# Substitutions in a nanobody against an Aquimarina plasmid stabilization protein

The target was a plasmid stabilization protein from Aquimarina.

Target sequence: MVLKTALQFAKDFKSIKDVSLRHKVKHVLESLKTAKSVNDVPHFKKINGNDKAYKMGIGFYYLVGIITSEQEITLMRLLHRDQVLQVIKNT

Starting nanobody, numbered sequentially along the chain: EVQLLESGGGLVQPGGSLRLSCAASGRISSDDILAWFRQAPGKERELVSEIASFGDTRYADSVKGRFTISRDNSKNTLYLQMNSLKPEDTAVYYCNAFVVEGLGSTRYWGQGTLVTVSS

This is the structural model for those sequences.
Amino acid sequence: MVLKTALQFAKDFKSIKDVSLRHKVKHVLESLKTAKSVNDVPHFKKINGNDKAYKMGIGFYYLVGIITSEQEITLMRLLHRDQVLQVIKNT
Amino acid sequence: EVQLLESGGGLVQPGGSLRLSCAASGRISSDDILAWFRQAPGKERELVSEIASFGDTRYADSVKGRFTISRDNSKNTLYLQMNSLKPEDTAVYYCNAFVVEGLGSTRYWGQGTLVTVSS
């Protein structure tokens, strides 16, 4: 697959000081590069209610990406669990 | 919608062991963060342990080396092995799931299971 990174993803990644987490993220990026499609990458799953967005948990962080073409994904964010706001549905 | 049901609590002597289980119903992904919290009488609820993707875990300092968190994704079940129990471990233990849906998140809580450590 063609792998692209948004500017904010690069900033998110650069802010991580944990060496182990950085290695895990790099390993995931290499897996994405060698995969034929997003669906062939373990743990990289569609975000409910969005046809183009995918997420992957890496420890206590989430990798967020957007499909830009059939064989191309753009990495948008690398977010700590605490940066994700809780959404409560009415019912 | 996720429902969580804890089991395995009880009365145990100091130095004893217990294994807590939390059965989850509904949609739980391997990417979701599962946790145990506890609340002792008159105190605030506190984090005991968390387990995330890639097997990453966290423990409160007070339980490190004594408690082990684990999950079985095929059974949709979270466990807490508690060894070398102390009276200060007496509390109601709650299962928790942190679920990311869309660009938001939801925390789900169980009803709790009581652990009493007393001679």

All structures and effects on binding here are a prediction model's estimates, and none was measured.

## Valine 100 to aspartate

Val100, in the binder's CDR3, rested against target Lys55 and Tyr62. With aspartate there, the candidate likely ranked far below the starting design as a binder. It had no reliable bound position, perhaps because burying a charge cost more than the nearby lysine could repay.

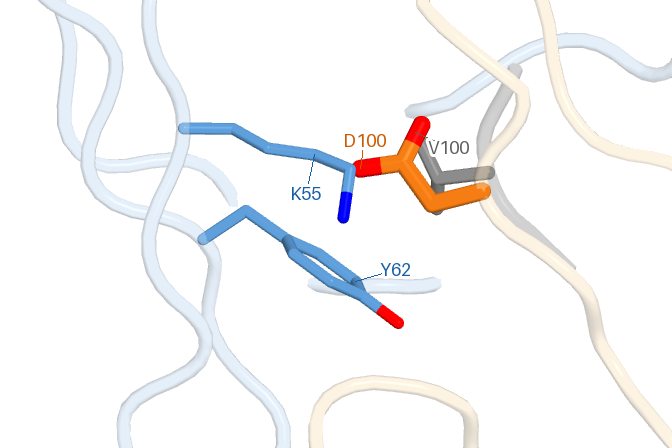
Valine 100 (gray) to aspartate (orange), overlaid on the earlier pose, with target Lys55 and Tyr62 (blue). These views use one predicted model apiece and draw its polar contacts as dashes; only those that persist from model to model count as bonds in the text.

## Threonine 57 to asparagine, serine 105 to asparagine

Thr57 in CDR2 only grazed target Phe60, as Ser105 in CDR3 did target Leu85. For predicted binding, the pair was neutral. Asn57 made no steady contact and Asn105 stayed marginal, so the starting nanobody remained the working design.

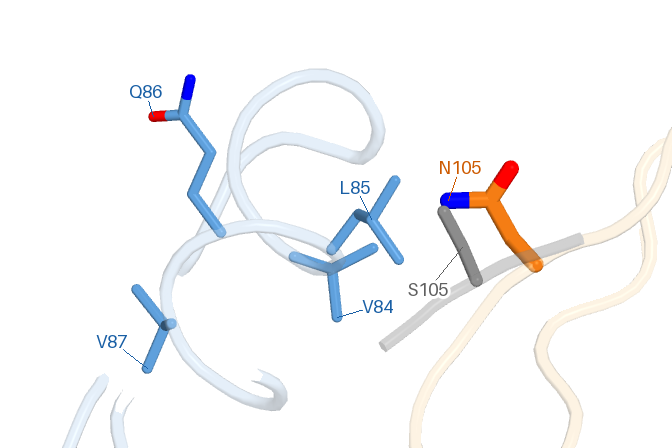
Serine 105 to asparagine, with target Val84 and Leu85.

## Arginine 58 to lysine

Arg58 in CDR2 lay against target Phe60, near the positive charge of target Arg81. Per the model, lysine probably boosted affinity, and it was carried forward. Lys58 kept both neighbors, while binder Phe54 gained contact with target Ile58. The like charges remained close, so relief of repulsion was no clear explanation.

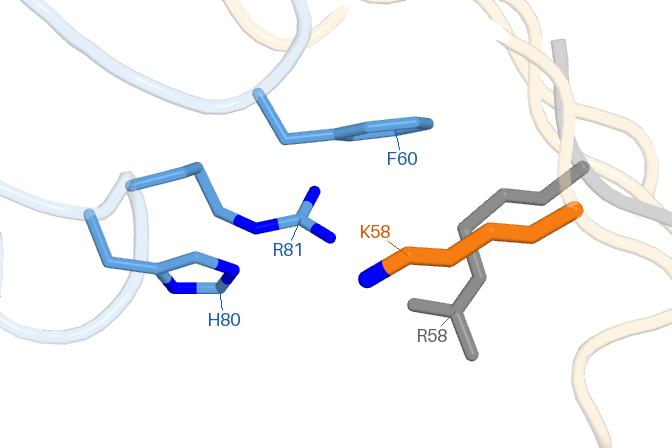
Arginine 58 to lysine, with target Phe60 and Arg81.

## Serine 30 to isoleucine

Ser30 in CDR1 just brushed target His43. With isoleucine, the modelled interaction was essentially undisturbed. Ile30 settled against the histidine, but the added contact brought no evident benefit and the substitution was dropped.

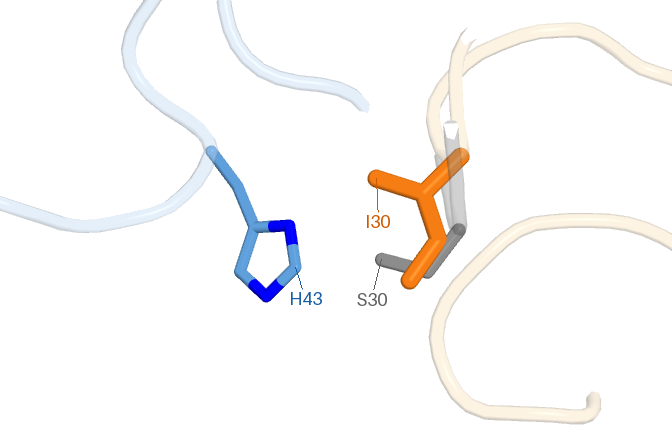
Serine 30 to isoleucine, with target His43.

## Aspartate 31 to glycine, lysine 58 to alanine

Asp31 in CDR1 hydrogen-bonded to the target's Gly57 backbone and, through its own backbone, to target Tyr62. Binder Lys58 touched target Phe60. Think of this pair as a predicted downgrade to binding. The Tyr62 bond and Phe60 contact survived, but the Gly57 bond went, as did one between binder Ser29 and target Lys45. Either truncation could have been responsible.

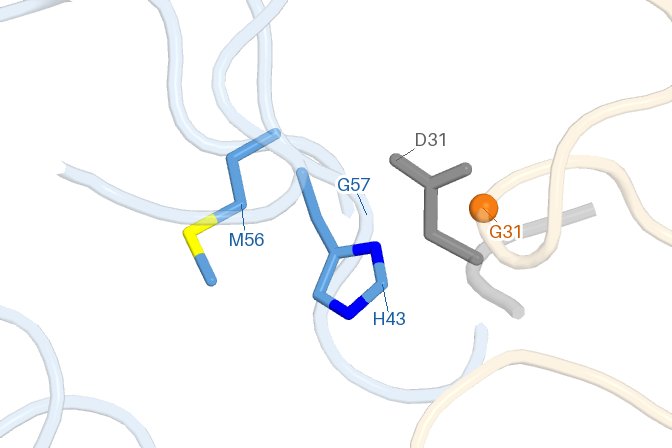
Aspartate 31 to glycine, with target Met56 and Gly57.

## Isoleucine 33 to tyrosine

Ile33 in CDR1 sat against target Phe60 and Arg81. With tyrosine, the candidate likely ranked far below the working design in predicted binding. No convincing complex emerged, suggesting that the ring was too bulky for this spot.

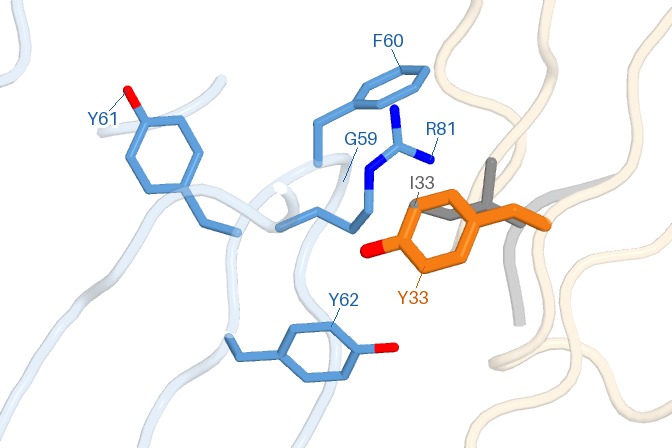
Isoleucine 33 to tyrosine, with target Phe60, Tyr62 and Arg81.

## Isoleucine 33 to arginine, leucine 103 to threonine

Besides Ile33, with its contacts to target Phe60 and Arg81, this candidate changed CDR3's Leu103, which touched target Asn48. For computed binding, the pair was severely detrimental. The nanobody's placement became uncertain. A long, positive side chain beside Arg81 was a plausible cause, though threonine may have contributed.

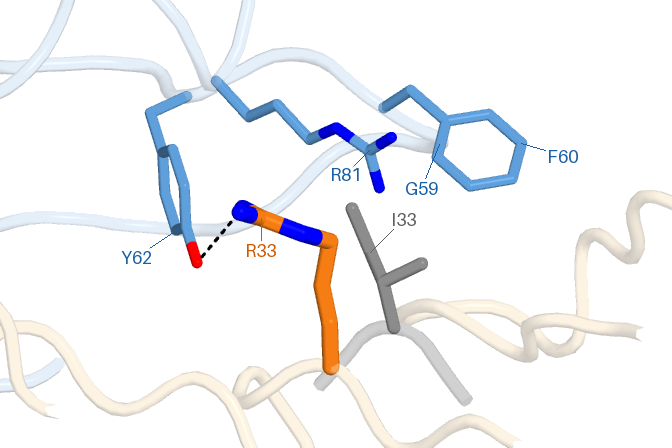
Isoleucine 33 to arginine, with target Phe60 and Arg81.

## Lysine 58 to arginine, phenylalanine 98 to tyrosine

Binder Lys58 touched target Phe60, and Phe98 in CDR3 leaned on target Arg81. Per the model, these substitutions probably lowered affinity. Both contacts persisted, although binder Ser29 lost its bond to target Lys45. Restoring arginine undid an earlier gain, so tyrosine could not be singled out.

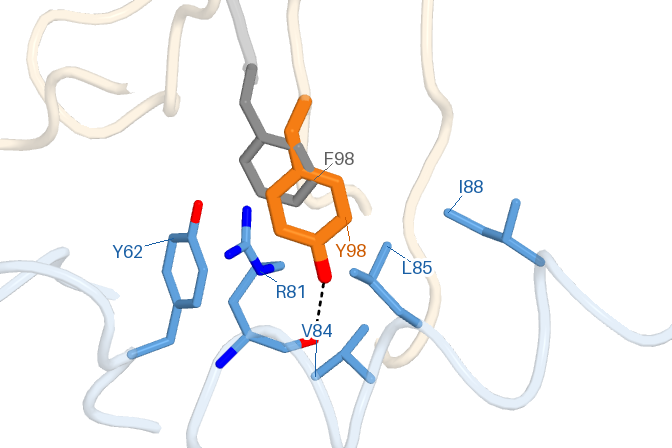
Phenylalanine 98 to tyrosine, with target Tyr62, Arg81 and Leu85.

## Alanine 52 to glycine, phenylalanine 98 to tyrosine

Ala52 in CDR2 fitted against target Gly59 and Phe60, and binder Phe98 against target Arg81. Due to the two substitutions, the predicted interaction was undermined. Tyr98 hydrogen-bonded to the Arg81 backbone and reached target Leu85, but Gly52 hardly met its neighbors. Losing the methyl group may have outweighed those gains, or the new hydroxyl may have carried its own cost.

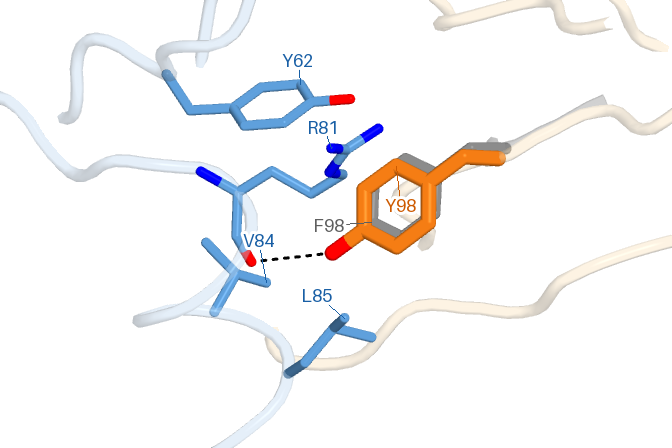
Phenylalanine 98 to tyrosine, with target Arg81, Val84 and Leu85.

## Glutamate 50 to tyrosine

Glu50 in CDR2 formed a salt bridge with target Arg81 and touched target Phe60. Think of tyrosine here as a major downgrade to predicted binding. The model found no dependable arrangement, probably because a bulky neutral ring had replaced the arginine's charge partner.

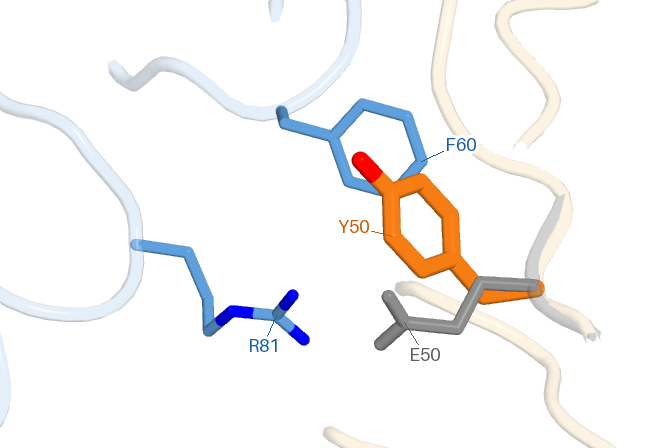
Glutamate 50 to tyrosine, overlaid on the earlier pose, with target Phe60 and Arg81.

## Phenylalanine 98 to isoleucine

Binder Phe98 lay against target Arg81. With isoleucine, the candidate was predicted to rank far below the working design as a binder. It could not be placed with confidence. Greasiness alone apparently fell short, and a flat ring may suit arginine better than a branched chain does.

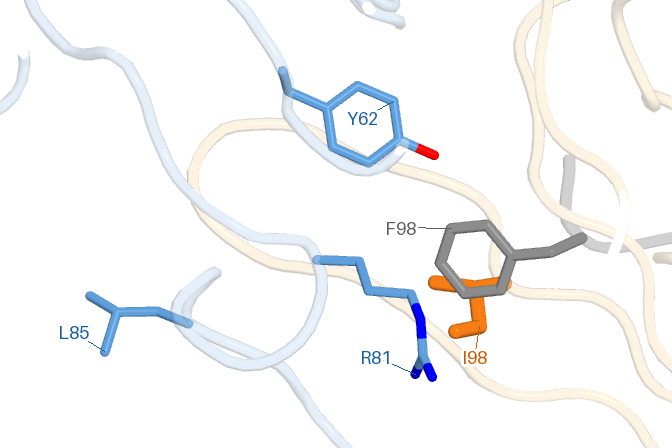
Phenylalanine 98 to isoleucine, with target Tyr62, Arg81 and Leu85.

## Serine 30 to phenylalanine

Binder Ser30 still made only glancing contact with target His43. For predicted binding, phenylalanine was beneficial, and it joined Lys58 in the working design. Phe30 pressed against His43, while binder Ser29 lost its bond to target Lys45. Since isoleucine had reached the same histidine without benefit, the broader aromatic face probably mattered.

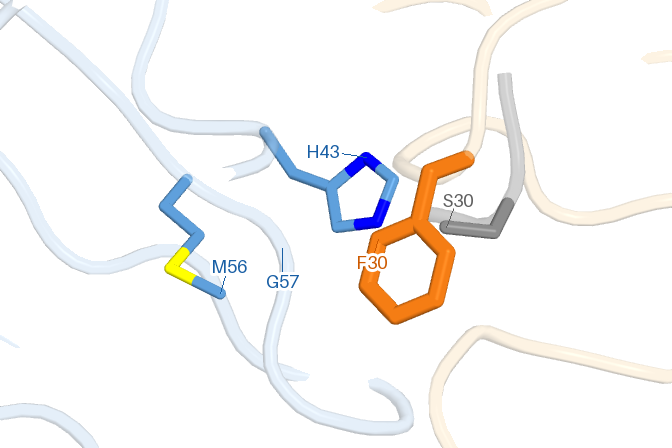
Serine 30 to phenylalanine, with target His43.

## Valine 100 to tyrosine, arginine 107 to tyrosine

In CDR3, Val100 touched target Lys55, Tyr62 and Val84, while Arg107 sat near the like charge of target Arg81. Per the model, the pair probably boosted affinity, and both were carried forward.

Tyr100 kept valine's contacts, reached target Ile47 and Val64, and bonded to Lys55 through its backbone. Tyr107 hydrogen-bonded to Arg81 and touched target Leu85. Fuller hydrophobic coverage and less repulsion could both have helped, but their shares were not separated.

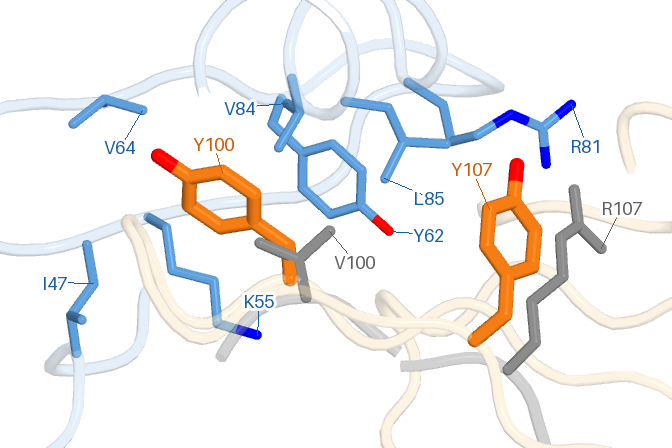
Valine 100 and arginine 107 to tyrosine, with target Ile47, Val64, Arg81 and Leu85.

## Alanine 52 to leucine, tyrosine 100 to methionine

Binder Ala52 adjoined target Gly59 and Phe60, and binder Tyr100 covered the patch around target Tyr62. Due to these substitutions, the modelled interaction was badly undermined. No trustworthy pose remained. Leucine may have crowded the target's loop, methionine may have covered the patch poorly, or both.

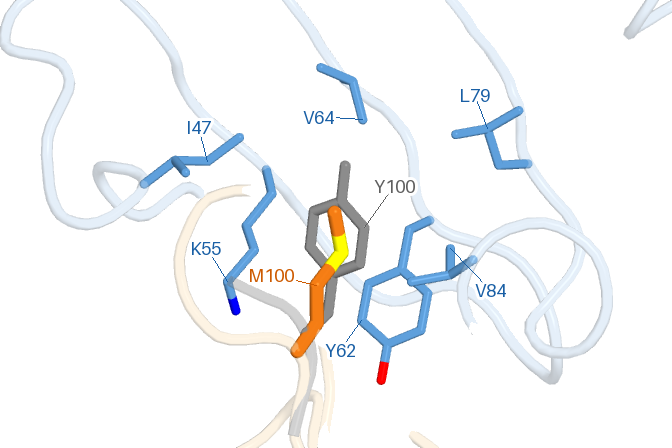
Tyrosine 100 to methionine, with target Ile47, Tyr62 and Val64.

## Glutamate 101 to glycine

Glu101 in CDR3 touched target Asn48 and hydrogen-bonded to its backbone. Think of glycine as a neutral substitution for predicted binding. Gly101 bonded to Asn48 backbone to backbone, suggesting that the side chain was dispensable. The working design kept glutamate.

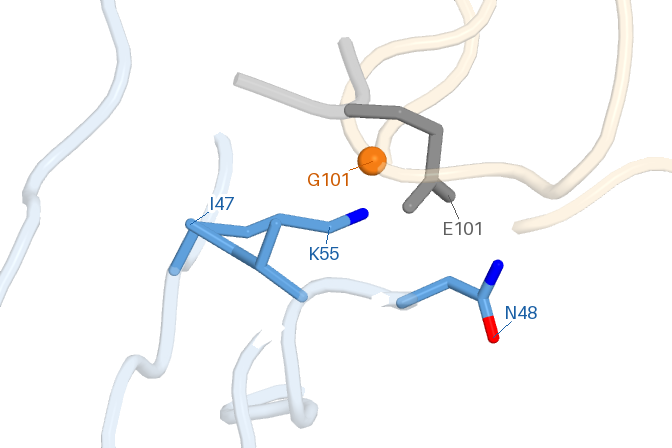
Glutamate 101 to glycine, with target Asn48.

## Tyrosine 100 to glutamate

Binder Tyr100 spanned target Ile47, Lys55, Tyr62, Val64 and Val84. With glutamate, the candidate likely ranked below the working design in computed binding. Glu100 gained a salt bridge with Lys55 but lost Ile47 and Val64. The charge pair apparently could not replace the ring's hydrophobic reach.

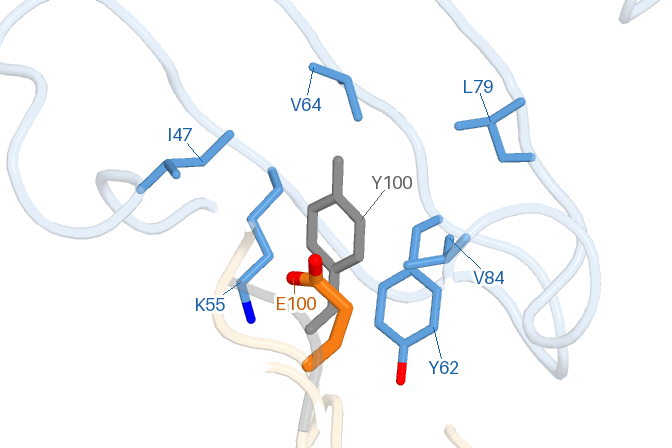
Tyrosine 100 to glutamate, with target Ile47, Lys55 and Val64.

## Tyrosine 107 to aspartate

Binder Tyr107 hydrogen-bonded to target Arg81 and rested on target Leu85. For predicted binding, aspartate was strongly detrimental. Asp107 held no steady contact, and binder Ile33, Phe98 and Tyr100 all lost some packing. Although its charge complemented Arg81, aspartate was probably too short and polar to do tyrosine's job.

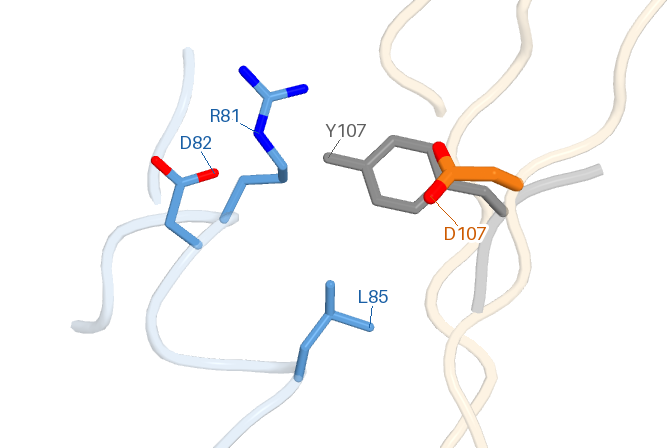
Tyrosine 107 to aspartate, with target Arg81, Asp82 and Leu85.

## The final design and what the target wants

The best design combined serine 30 to phenylalanine, arginine 58 to lysine, valine 100 to tyrosine and arginine 107 to tyrosine. It was predicted to bind far better than the start, with a confidently modelled interface.

Final sequence: EVQLLESGGGLVQPGGSLRLSCAASGRISFDDILAWFRQAPGKERELVSEIASFGDTKYADSVKGRFTISRDNSKNTLYLQMNSLKPEDTAVYYCNAFVYEGLGSTYYWGQGTLVTVSS

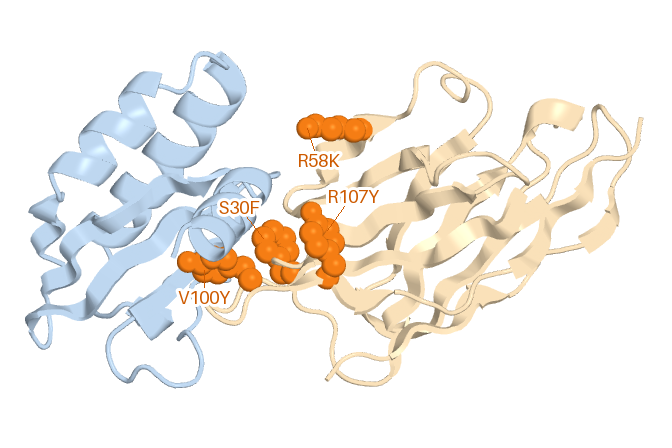
The final complex, with the target pale blue, the binder pale orange and the substituted side chains as orange spheres.

The predictions favored aromatic binder residues: Phe30 against target His43, Phe98 and Tyr107 around target Arg81 and Leu85, and Tyr100 across target Ile47, Tyr62 and Val64. They also favored Glu50 as the arginine's charge partner, Ile33 beside target Phe60, and lysine over arginine at 58. Binder Asp31 and Ala52 looked worth keeping, though they were changed only in pairs, while positions 57, 101 and 105 tolerated what was tried.

The predictions argued against larger side chains at 33, tyrosine at 50, isoleucine at 98, and acids at 100 or 107, even with a positive target residue nearby.